Designing a minibinder against a thiopeptide biosynthesis protein

Our target is a thiopeptide-type bacteriocin biosynthesis domain-containing protein from Bacillaceae, and we may be looking at just one of its domains. The site is mostly helical, edged by strands and loops, and mixes charged, aromatic and aliphatic side chains.

Here is the target: MEKWISLHIFHHNMRNYDELIVILNQVMTDLENENEVNKWFYIRYWEGGPHVRLRFLTVNEKKTIQTISEKIQAFWKDAEPIESLTKEQYYRDHKFDGQALPFEKLPWYGDRRIQPIPYVPEIERYGGKDVIQNSEAMFHSSSKLVCFILEKLGLDPAKRFIVGLTLTRLLMEQLLEFDDMEDNIQFTSFYKEYWESFVAGNETDELVLLFKANEKSIRKFYSMLKDNPFVTDQLLRMKNELHVVRDTVQDELYIHRIVASHIHMTNNRLGVSPFVEYYISDYLCTFFEEIHKNGVVTIEEASRV

And here is our starting binder, 75 residues long: SDERRFQYLRRLVSKMDNRQLLAFLRRYFGEDVEDDPDELRRIASEEGFRDFLRRRGVNLKEDWDKYPFRPLRPD

Predicted starting complex, target first:
């Protein structure tokens, strides 16, 4: 019987964090090809120290955990050690929205630790128990999509944010299937408002200026990703799974929320925070408004500009 | 803003047929919404939806954070 396993992989060195994720993609792809893993995905998370939560569906729990752990330990053995991050430094220097616990009650796990912790799926967030497996298949495609990008592109911070913007647009186009530009404007405005609490008191012009200065690169990345067969295949897989969710849920407002969660988690996998997503959605809202003023009505028309 | 939130919901509502709209209104605004075809067509209009919300005392600022109106944050 197949079972979902979750490994929490604590890794404090942010300089090679993407390399760890690429290594995880390599081992998970091998396990998939060997039919040891049916589906897998990951998220980045903050509670208890920086870590990756790697989740996979397998019938060979012990063997699969051992294979993954050996690959991670080999990576850590070859990686340059860093100074230890302390609990105090971590929580002092980071602001985690929605966190209400006093410092003494905040969890802390050390660097370079692998913790098997049960996976608890967010059933209500993704449309209920009858369709959680469809969202899990979308998490799988999202993880492969992001890992493909991490492997093929060296991401500095500016490029990471541009890719996050580009993926947000592509996911909207493929999953929401809006037939009117005004709907795109309304969705991005809604999405931007959702993230307002993450930027309050820390507003910046830097990301606004970054996106304005890089409009040529944004168009280039959009065209490159939109036309890439692997990217197109992963997006199509997500679209097909979402159709099942849509048919079951029968509530398009709920679908908008589910898609927003998939967009957010794709940006999470890419290492793009809610703070940055605010500015991504601000840019996209303005972009769609400008296109609309110039007579562009459909997403198909917008994809040609 | 309250007007932006209203316009977002209004556009969804305007695309619904009577069956879809009735289910939507009952889910989010009360099980007591009646299956009245003429009233449902009126509510599908901008003015009708605004009036519907007003008569039910809906406050989009305070109600916006209910689970149907926004994504839940991952924890």
């Amino acid at each position: 019987m197949e079972k979902w396993i979750s490994l929490h992989i604590f890794h404090h060195n942010m300089r090679n964090y993407d390399e760890l994720i690429v290594i995880l993609n390599q081992v998970m792809t091998d396990l998939e090809n060997e039919n040891e893993v049916n589906k897998w995905f990951y998220i980045r998370y903050w509670e208890g120290g920086p870590h990756v939560r790697l989740r996979f569906l397998t019938v060979n729990e012990k063997k699969t955990i051992q294979t993954i752990s050996e690959k991670i330990q080999a990576f850590w053995k070859d990686a340059e050690p860093i100074e230890s991050l302390t609990k105090e430094q971590y929580y002092r220097d980071h602001k985690f929205d929605g966190q209400a616990l006093p410092f003494e009650k905040l969890p802390w796990y050390g660097d370079r630790r692998i913790q098997p912790i049960p996976y608890v799926p967010e059933i209500e967030r993704y449309g209920g128990k009858d369709v959680i497996q469809n969202s899990e298949a979308m998490f799988h495609s999202s993880s492969k999509l992001v890992c493909f990008i991490l492997e093929k592109l060296g991401l500095d911070p500016a490029k990471r944010f541009i890719v996050g913007l580009t993926l947000t647009r592509l996911l909207m186009e493929q999953l929401l299937e809006f037939d009117d530009m005004e709907d795109n404007i309304q969705f991005t405005s809604f999405y931007k408002e959702y993230w307002e609490s993450f930027v309050a008191g820390n507003e910046t012009d830097e990301l606004v200026l970054l996106f304005k200065a890089n409009e040529k690169s944004i168009r280039k990345f959009y065209s490159m990703l939109k036309d890439n067969p692997f990217v197109t295949d992963q997006l199509l897989r997500m679209k097909n799974e979402l159709h099942v969710v849509r048919d079951t849920v029968q509530d398009e407002l709920y679908i908008h929320r589910i898609v927003a969660s998939h967009i957010h988690m794709t940006n999470n996998r890419l290492g793009v925070s809610p703070f940055v997503e605010y500015y991504i959605s601000d840019y996209l809202c303005t972009f769609f408004e400008e296109i609309h003023k110039n007579g562009v009505v459909t997403i198909e028309e917008a994809s040609r500009v | 803003s309250d007007e932006r939130r209203f316009q977002y919901l209004r556009r969804l509502v305007s695309k619904m047929d009577n069956r879809q709209l009735l289910a939507f209104l009952r889910r989010y605004f009360g099980e007591d919404v009646e299956d009245d075809p003429d009233e449902l067509r009126r509510i599908a209009s901008e003015e009708g939806f605004r009036d519907f919300l007003r008569r039910r005392g809906v406050n989009l600022k305070e109600d916006w954070d209910k689970y149907p109106f926004r994504p839940l944050r991952p924890d």

Every structure and binding change we discuss is a computational prediction, not an observation. Each mutant is made from, and compared with, the best binder so far, which we call the working design.

1. We begin with Phe69→Tyr/Leu72→Asn, in the binder's C-terminal loop. Phe69 rests on target Leu253, and the backbone of Leu72 hydrogen-bonds to target Arg125. Predicted binding holds steady. Tyr69 now lies against target Tyr194 and Ala260, Asn72 only grazes the target, and binder Arg73 loses its salt bridge to Asp97. Gains and losses may cancel, and we keep the starting design.

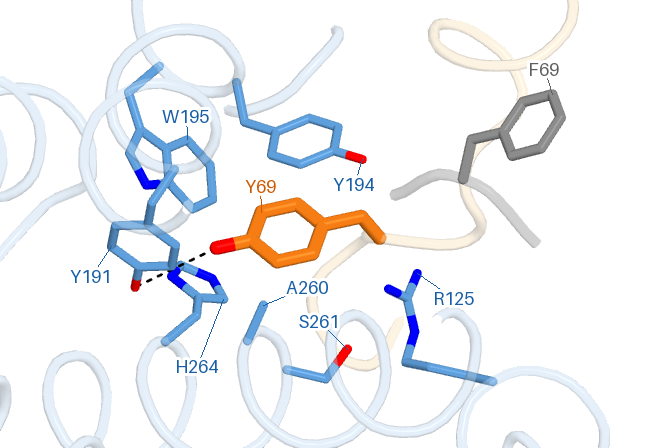
Phe69→Tyr near target Tyr194 and Ala260, with the old binder laid onto the new pose, the old side chain gray, the new one orange and target residues blue. Dashes in these pictures mark polar contacts in a single prediction; the description keeps to bonds found in a majority of the models.

2. Asp75→Ser changes the binder's last residue, whose backbone hydrogen-bonds to target Tyr45. In the model, this renders the binder neither more nor less potent at binding. Ser75 just brushes Tyr45, and binder Arg4 loses its salt bridge to Glu193. The terminal hydrogen bond apparently matters little, and the working design stays as it is.

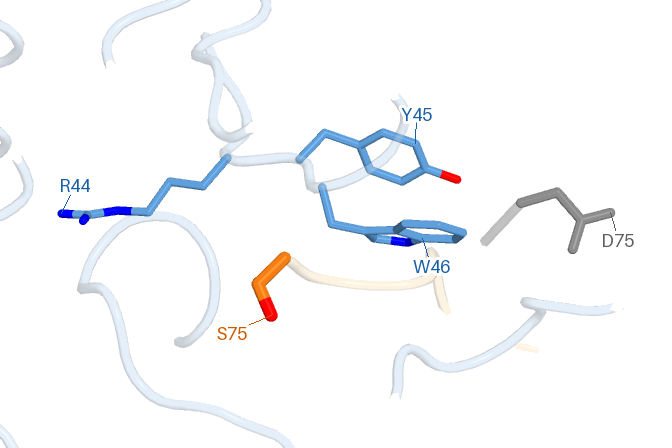
Asp75→Ser beside target Arg44, Tyr45 and Trp46, with the old binder laid onto the new pose.

3. Lys15→Ile takes us to the binder's first helix, where the lysine forms a salt bridge with target Asp183. The mutation seems to strongly disfavor complex formation in the prediction. The mutant cannot be placed reliably, so we have no new contacts to read. A short, greasy side chain probably suits this acidic spot poorly. We keep the lysine.

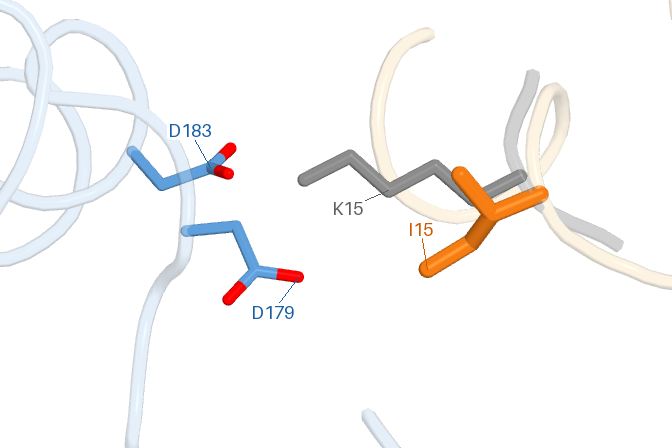
Lys15→Ile with target Asp179 and Asp183.

4. Now consider Leu12→Ile/Leu72→Asn. Leu12, in the first helix, sits against target Glu252, Leu253 and His256, while Leu72 makes its backbone bond to Arg125. This mutant is predicted to be affinity-enhancing, and it becomes the working design. Ile12 still meets Leu253 and His256, and Asn72 leans on Arg125 and hydrogen-bonds to its backbone. Either a better nonpolar fit or the new polar contact could be responsible, since neither mutation is tested alone.

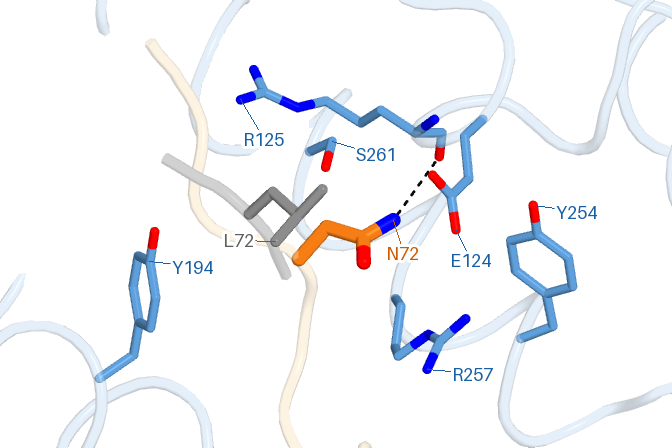
Leu72→Asn among target Glu124, Arg125, Tyr194 and Arg257.

5. Phe24→Met alters a residue in the binder's second helix that lies against target Leu253. The modelled complex seems more loosely bound. Met24 hardly reaches Asp251 and Leu253, and binder Asn72 and Arg73 both lose hydrogen bonds to Arg125. A broad, rigid ring likely covers the leucine better than a flexible chain does, so Phe24 stays.

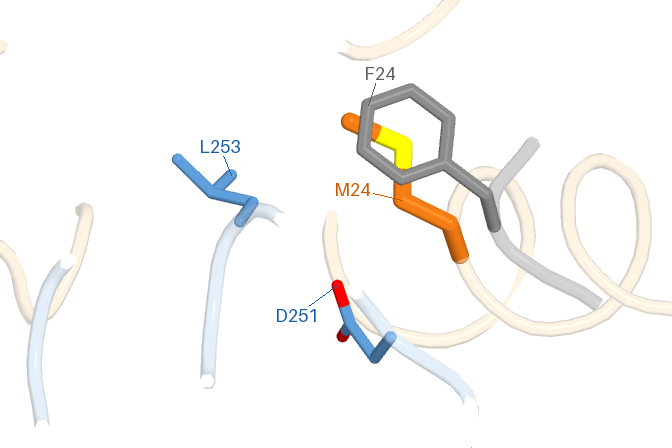
Phe24→Met facing target Asp251 and Leu253.

6. Next comes Tyr28→Leu/Asn72→His. Tyr28, in the second helix, hydrogen-bonds to target Asp251 and touches Leu253, while Asn72 engages Arg125. Bearing these mutations, the binder is predicted to bind far less strongly. Its pose shifts, Leu28 scarcely touches Leu253, and His72 moves to target Tyr45, His264 and Met265. Leucine cannot replace the tyrosine's hydrogen bond, which is a plausible cause, but the histidine may share the blame. We keep neither.

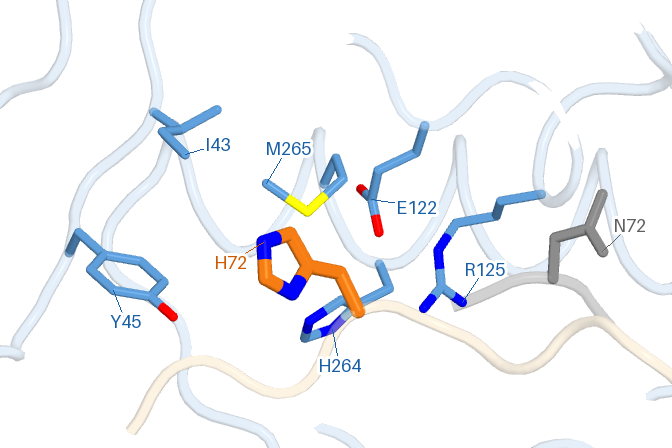
Asn72→His near target Tyr45, Arg125, His264 and Met265, with the old binder laid onto the new pose.

7. With Lys15→Arg, we return to the binder lysine that pairs with target Asp183. Predicted binding improves over the working design. Arg15 forms salt bridges with both Asp183 and Glu252, although binder Pro68 and Asn72 each lose a hydrogen bond. Arginine's longer reach and broad charged head probably let it span two acids, where lysine serves one and isoleucine could serve neither. We carry it forward.

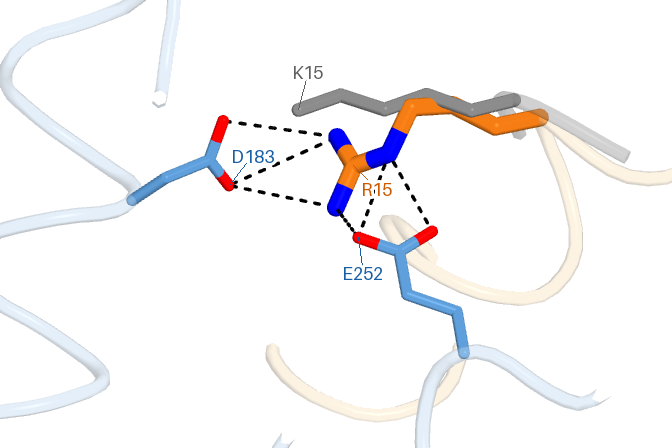
Lys15→Arg with target Asp183 and Glu252.

8. Pro68→Trp changes a binder loop residue that currently has no consistent contact with the target. The mutation renders the binder more potent at binding, according to the model. The pose shifts, and Trp68 settles against target Phe187, Phe190, Tyr194 and His256, with a hydrogen bond to the backbone of Phe190. Binder Phe69 lets go of Leu253, but burying a large ring among aromatic neighbors probably more than compensates. Trp68 joins the working design.

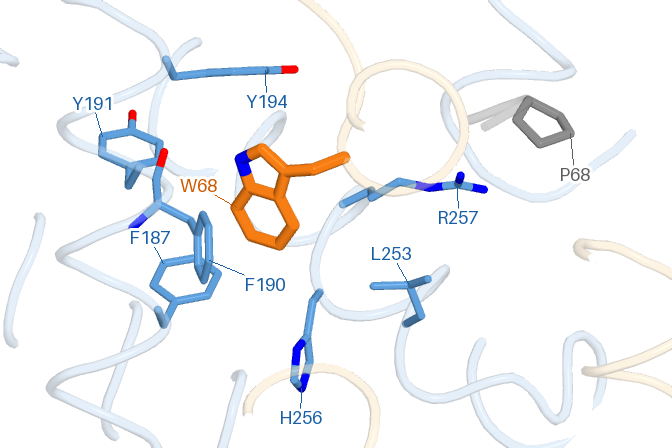
Pro68→Trp among target Phe187, Phe190, Tyr194 and His256, with the old binder laid onto the new pose.

9. We turn to Asp63→Phe/Phe69→Tyr. Asp63, in the binder's fifth helix, makes no lasting target contact, while Phe69 now rests on target Arg257 and bonds to Tyr194 through its backbone. Relative to the working design, the pair seems to favor complex formation in the prediction, and we adopt both. Phe63 touches Leu253, as Trp68 now does too, and Tyr69 hydrogen-bonds to Glu124 and Arg257. Added nonpolar cover and the new hydroxyl could each help. Notice that Tyr69 finds different partners than in the first mutant, perhaps because the loop around it has changed.

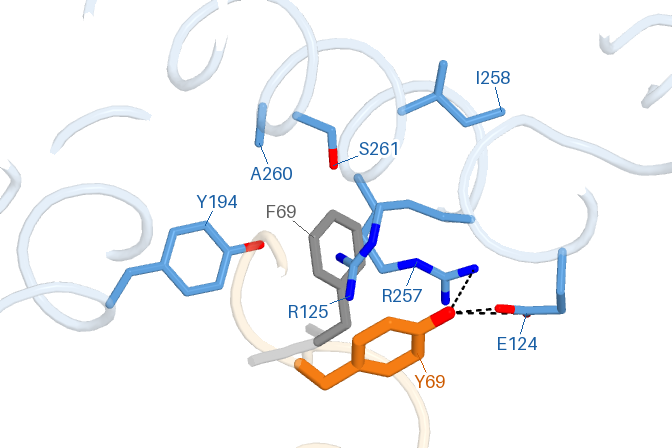
Phe69→Tyr near target Glu124, Tyr194 and Arg257.

10. Arg11→Tyr replaces a first-helix residue that forms salt bridges with target Asp180 and Asp183 and touches Glu182. This mutant is predicted to be sharply affinity-lowering. Tyr11 contacts Phe178 and hydrogen-bonds to Asp183, while binder Arg4 trades Glu193 for Glu289. A neutral ring is probably a poor substitute for a positive charge amid so many acids. Arg11 remains.

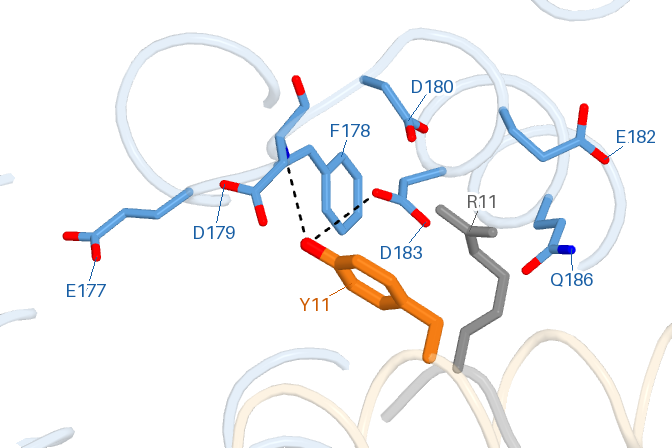
Arg11→Tyr with target Phe178, Asp180, Glu182 and Asp183.

11. In Arg4→Tyr/Phe63→Tyr, the binder's first-helix arginine starts out paired with target Glu193, hydrogen-bonded to Ser189 and resting on Phe190, while Phe63 touches Leu253. The modelled complex seems much more loosely bound. Tyr4 stays against Ser189 and Phe190 but cannot form a salt bridge, although binder Arg5 picks up Glu193. Tyr63 has no stable contact, and Tyr69 loses its bonds to Glu124 and Arg257. The missing charge may matter, but we cannot separate the mutations, and we drop both.

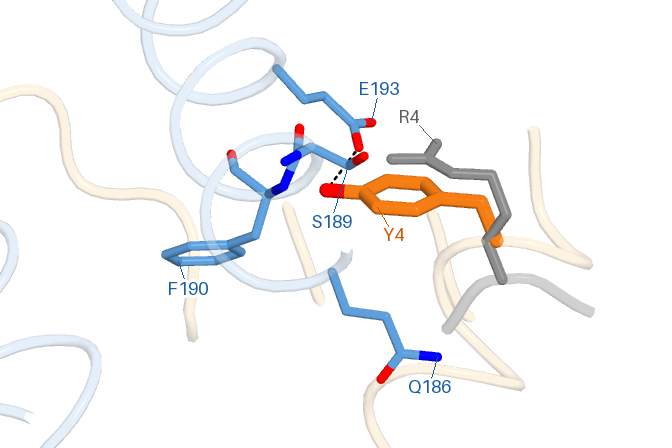
Arg4→Tyr with target Ser189, Phe190 and Glu193.

12. Gln7→Lys/Arg70→Gln involves both ends of the binder. Gln7, in the first helix, only skims target Gln186. Arg70, in the loop, pairs with Asp97, hydrogen-bonds to Arg125 and Ser197, and lies along Tyr194, Trp195 and Phe198. With these mutations, the binder is expected to bind less strongly. Lys7 remains marginal, Gln70 makes no sustained contact, and Tyr69 swings from Glu124 and Arg257 toward Glu193. Losing the long, charged arginine is the likelier cause, though it is not isolated. The working design is unchanged.

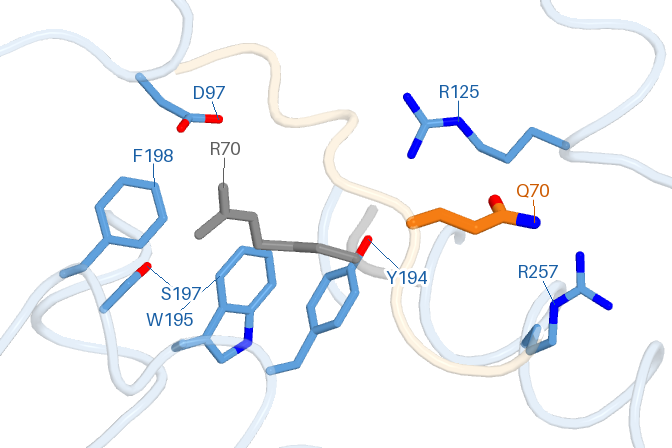
Arg70→Gln near target Asp97, Tyr194, Trp195, Ser197 and Phe198.

13. Tyr8→Gln/Arg15→Leu changes two residues in the binder's first helix. Tyr8 nestles against target Gln186, Phe190, Leu253 and His256, hydrogen-bonding to the histidine, while Arg15 bridges Asp183 and Glu252. Predicted binding deteriorates greatly, and no trustworthy pose emerges. The result echoes isoleucine at position 15, though removing the well-packed tyrosine could also be costly. We take neither forward.

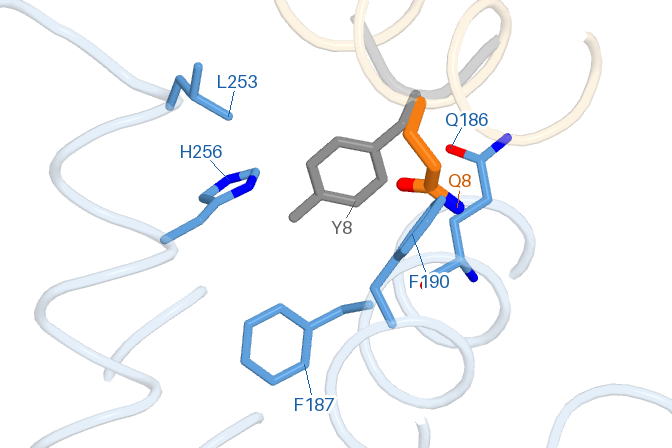
Tyr8→Gln with target Gln186, Phe190, Leu253 and His256, the mutant laid onto the earlier design's pose.

14. Phe63→Leu alters the binder's fifth-helix contact with target Leu253. The model finds the binder neither more nor less potent at binding. Leu63 has no persistent contact, and binder Pro74 picks up Tyr45. The phenylalanine's contact thus looks dispensable, which hints that Tyr69 matters more in the ninth mutant. We leave Phe63 in place.

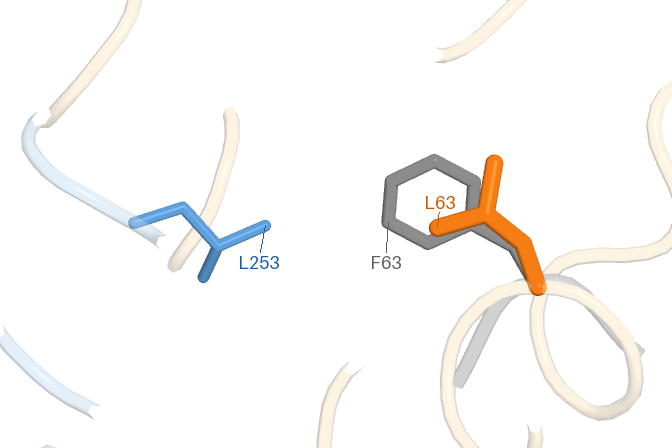
Phe63→Leu beside target Leu253.

Our best design is therefore the ninth mutant, which carries Leu12→Ile/Lys15→Arg/Asp63→Phe/Pro68→Trp/Phe69→Tyr/Leu72→Asn. It is predicted to bind far better than the starting binder, with a confidently modelled interface.

Here is its sequence: SDERRFQYLRRIVSRMDNRQLLAFLRRYFGEDVEDDPDELRRIASEEGFRDFLRRRGVNLKEFWDKYWYRPNRPD

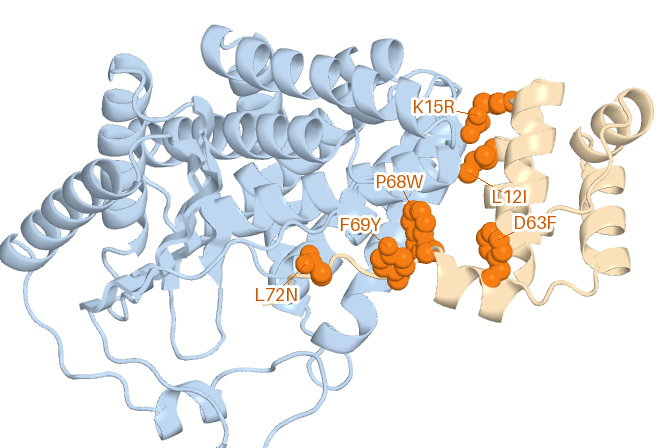
The whole final complex, with the target pale blue, the binder pale orange and the side chains that differ from the start as orange spheres.

So what does this target want? The predictions favor positive charge along the binder's first helix, most clearly arginines at 11 and 15, facing target Asp180, Asp183 and Glu252. They favor aromatic rings on the nonpolar surface, with binder Trp68 among target Phe187, Phe190, Tyr194 and His256, and binder Phe24 on target Leu253.

Mutants with paired changes give less certain support to binder Arg4 and Arg70 opposite target Glu193 and Asp97, to tyrosines at 8, 28 and 69 that both pack and hydrogen-bond, and to Ile12 with Asn72. Binder position 63 tolerates leucine, and position 75 tolerates serine. The predictions disfavor putting neutral side chains in place of the charges at 11 and 15, or giving up the ring at 24, even for another hydrophobic residue.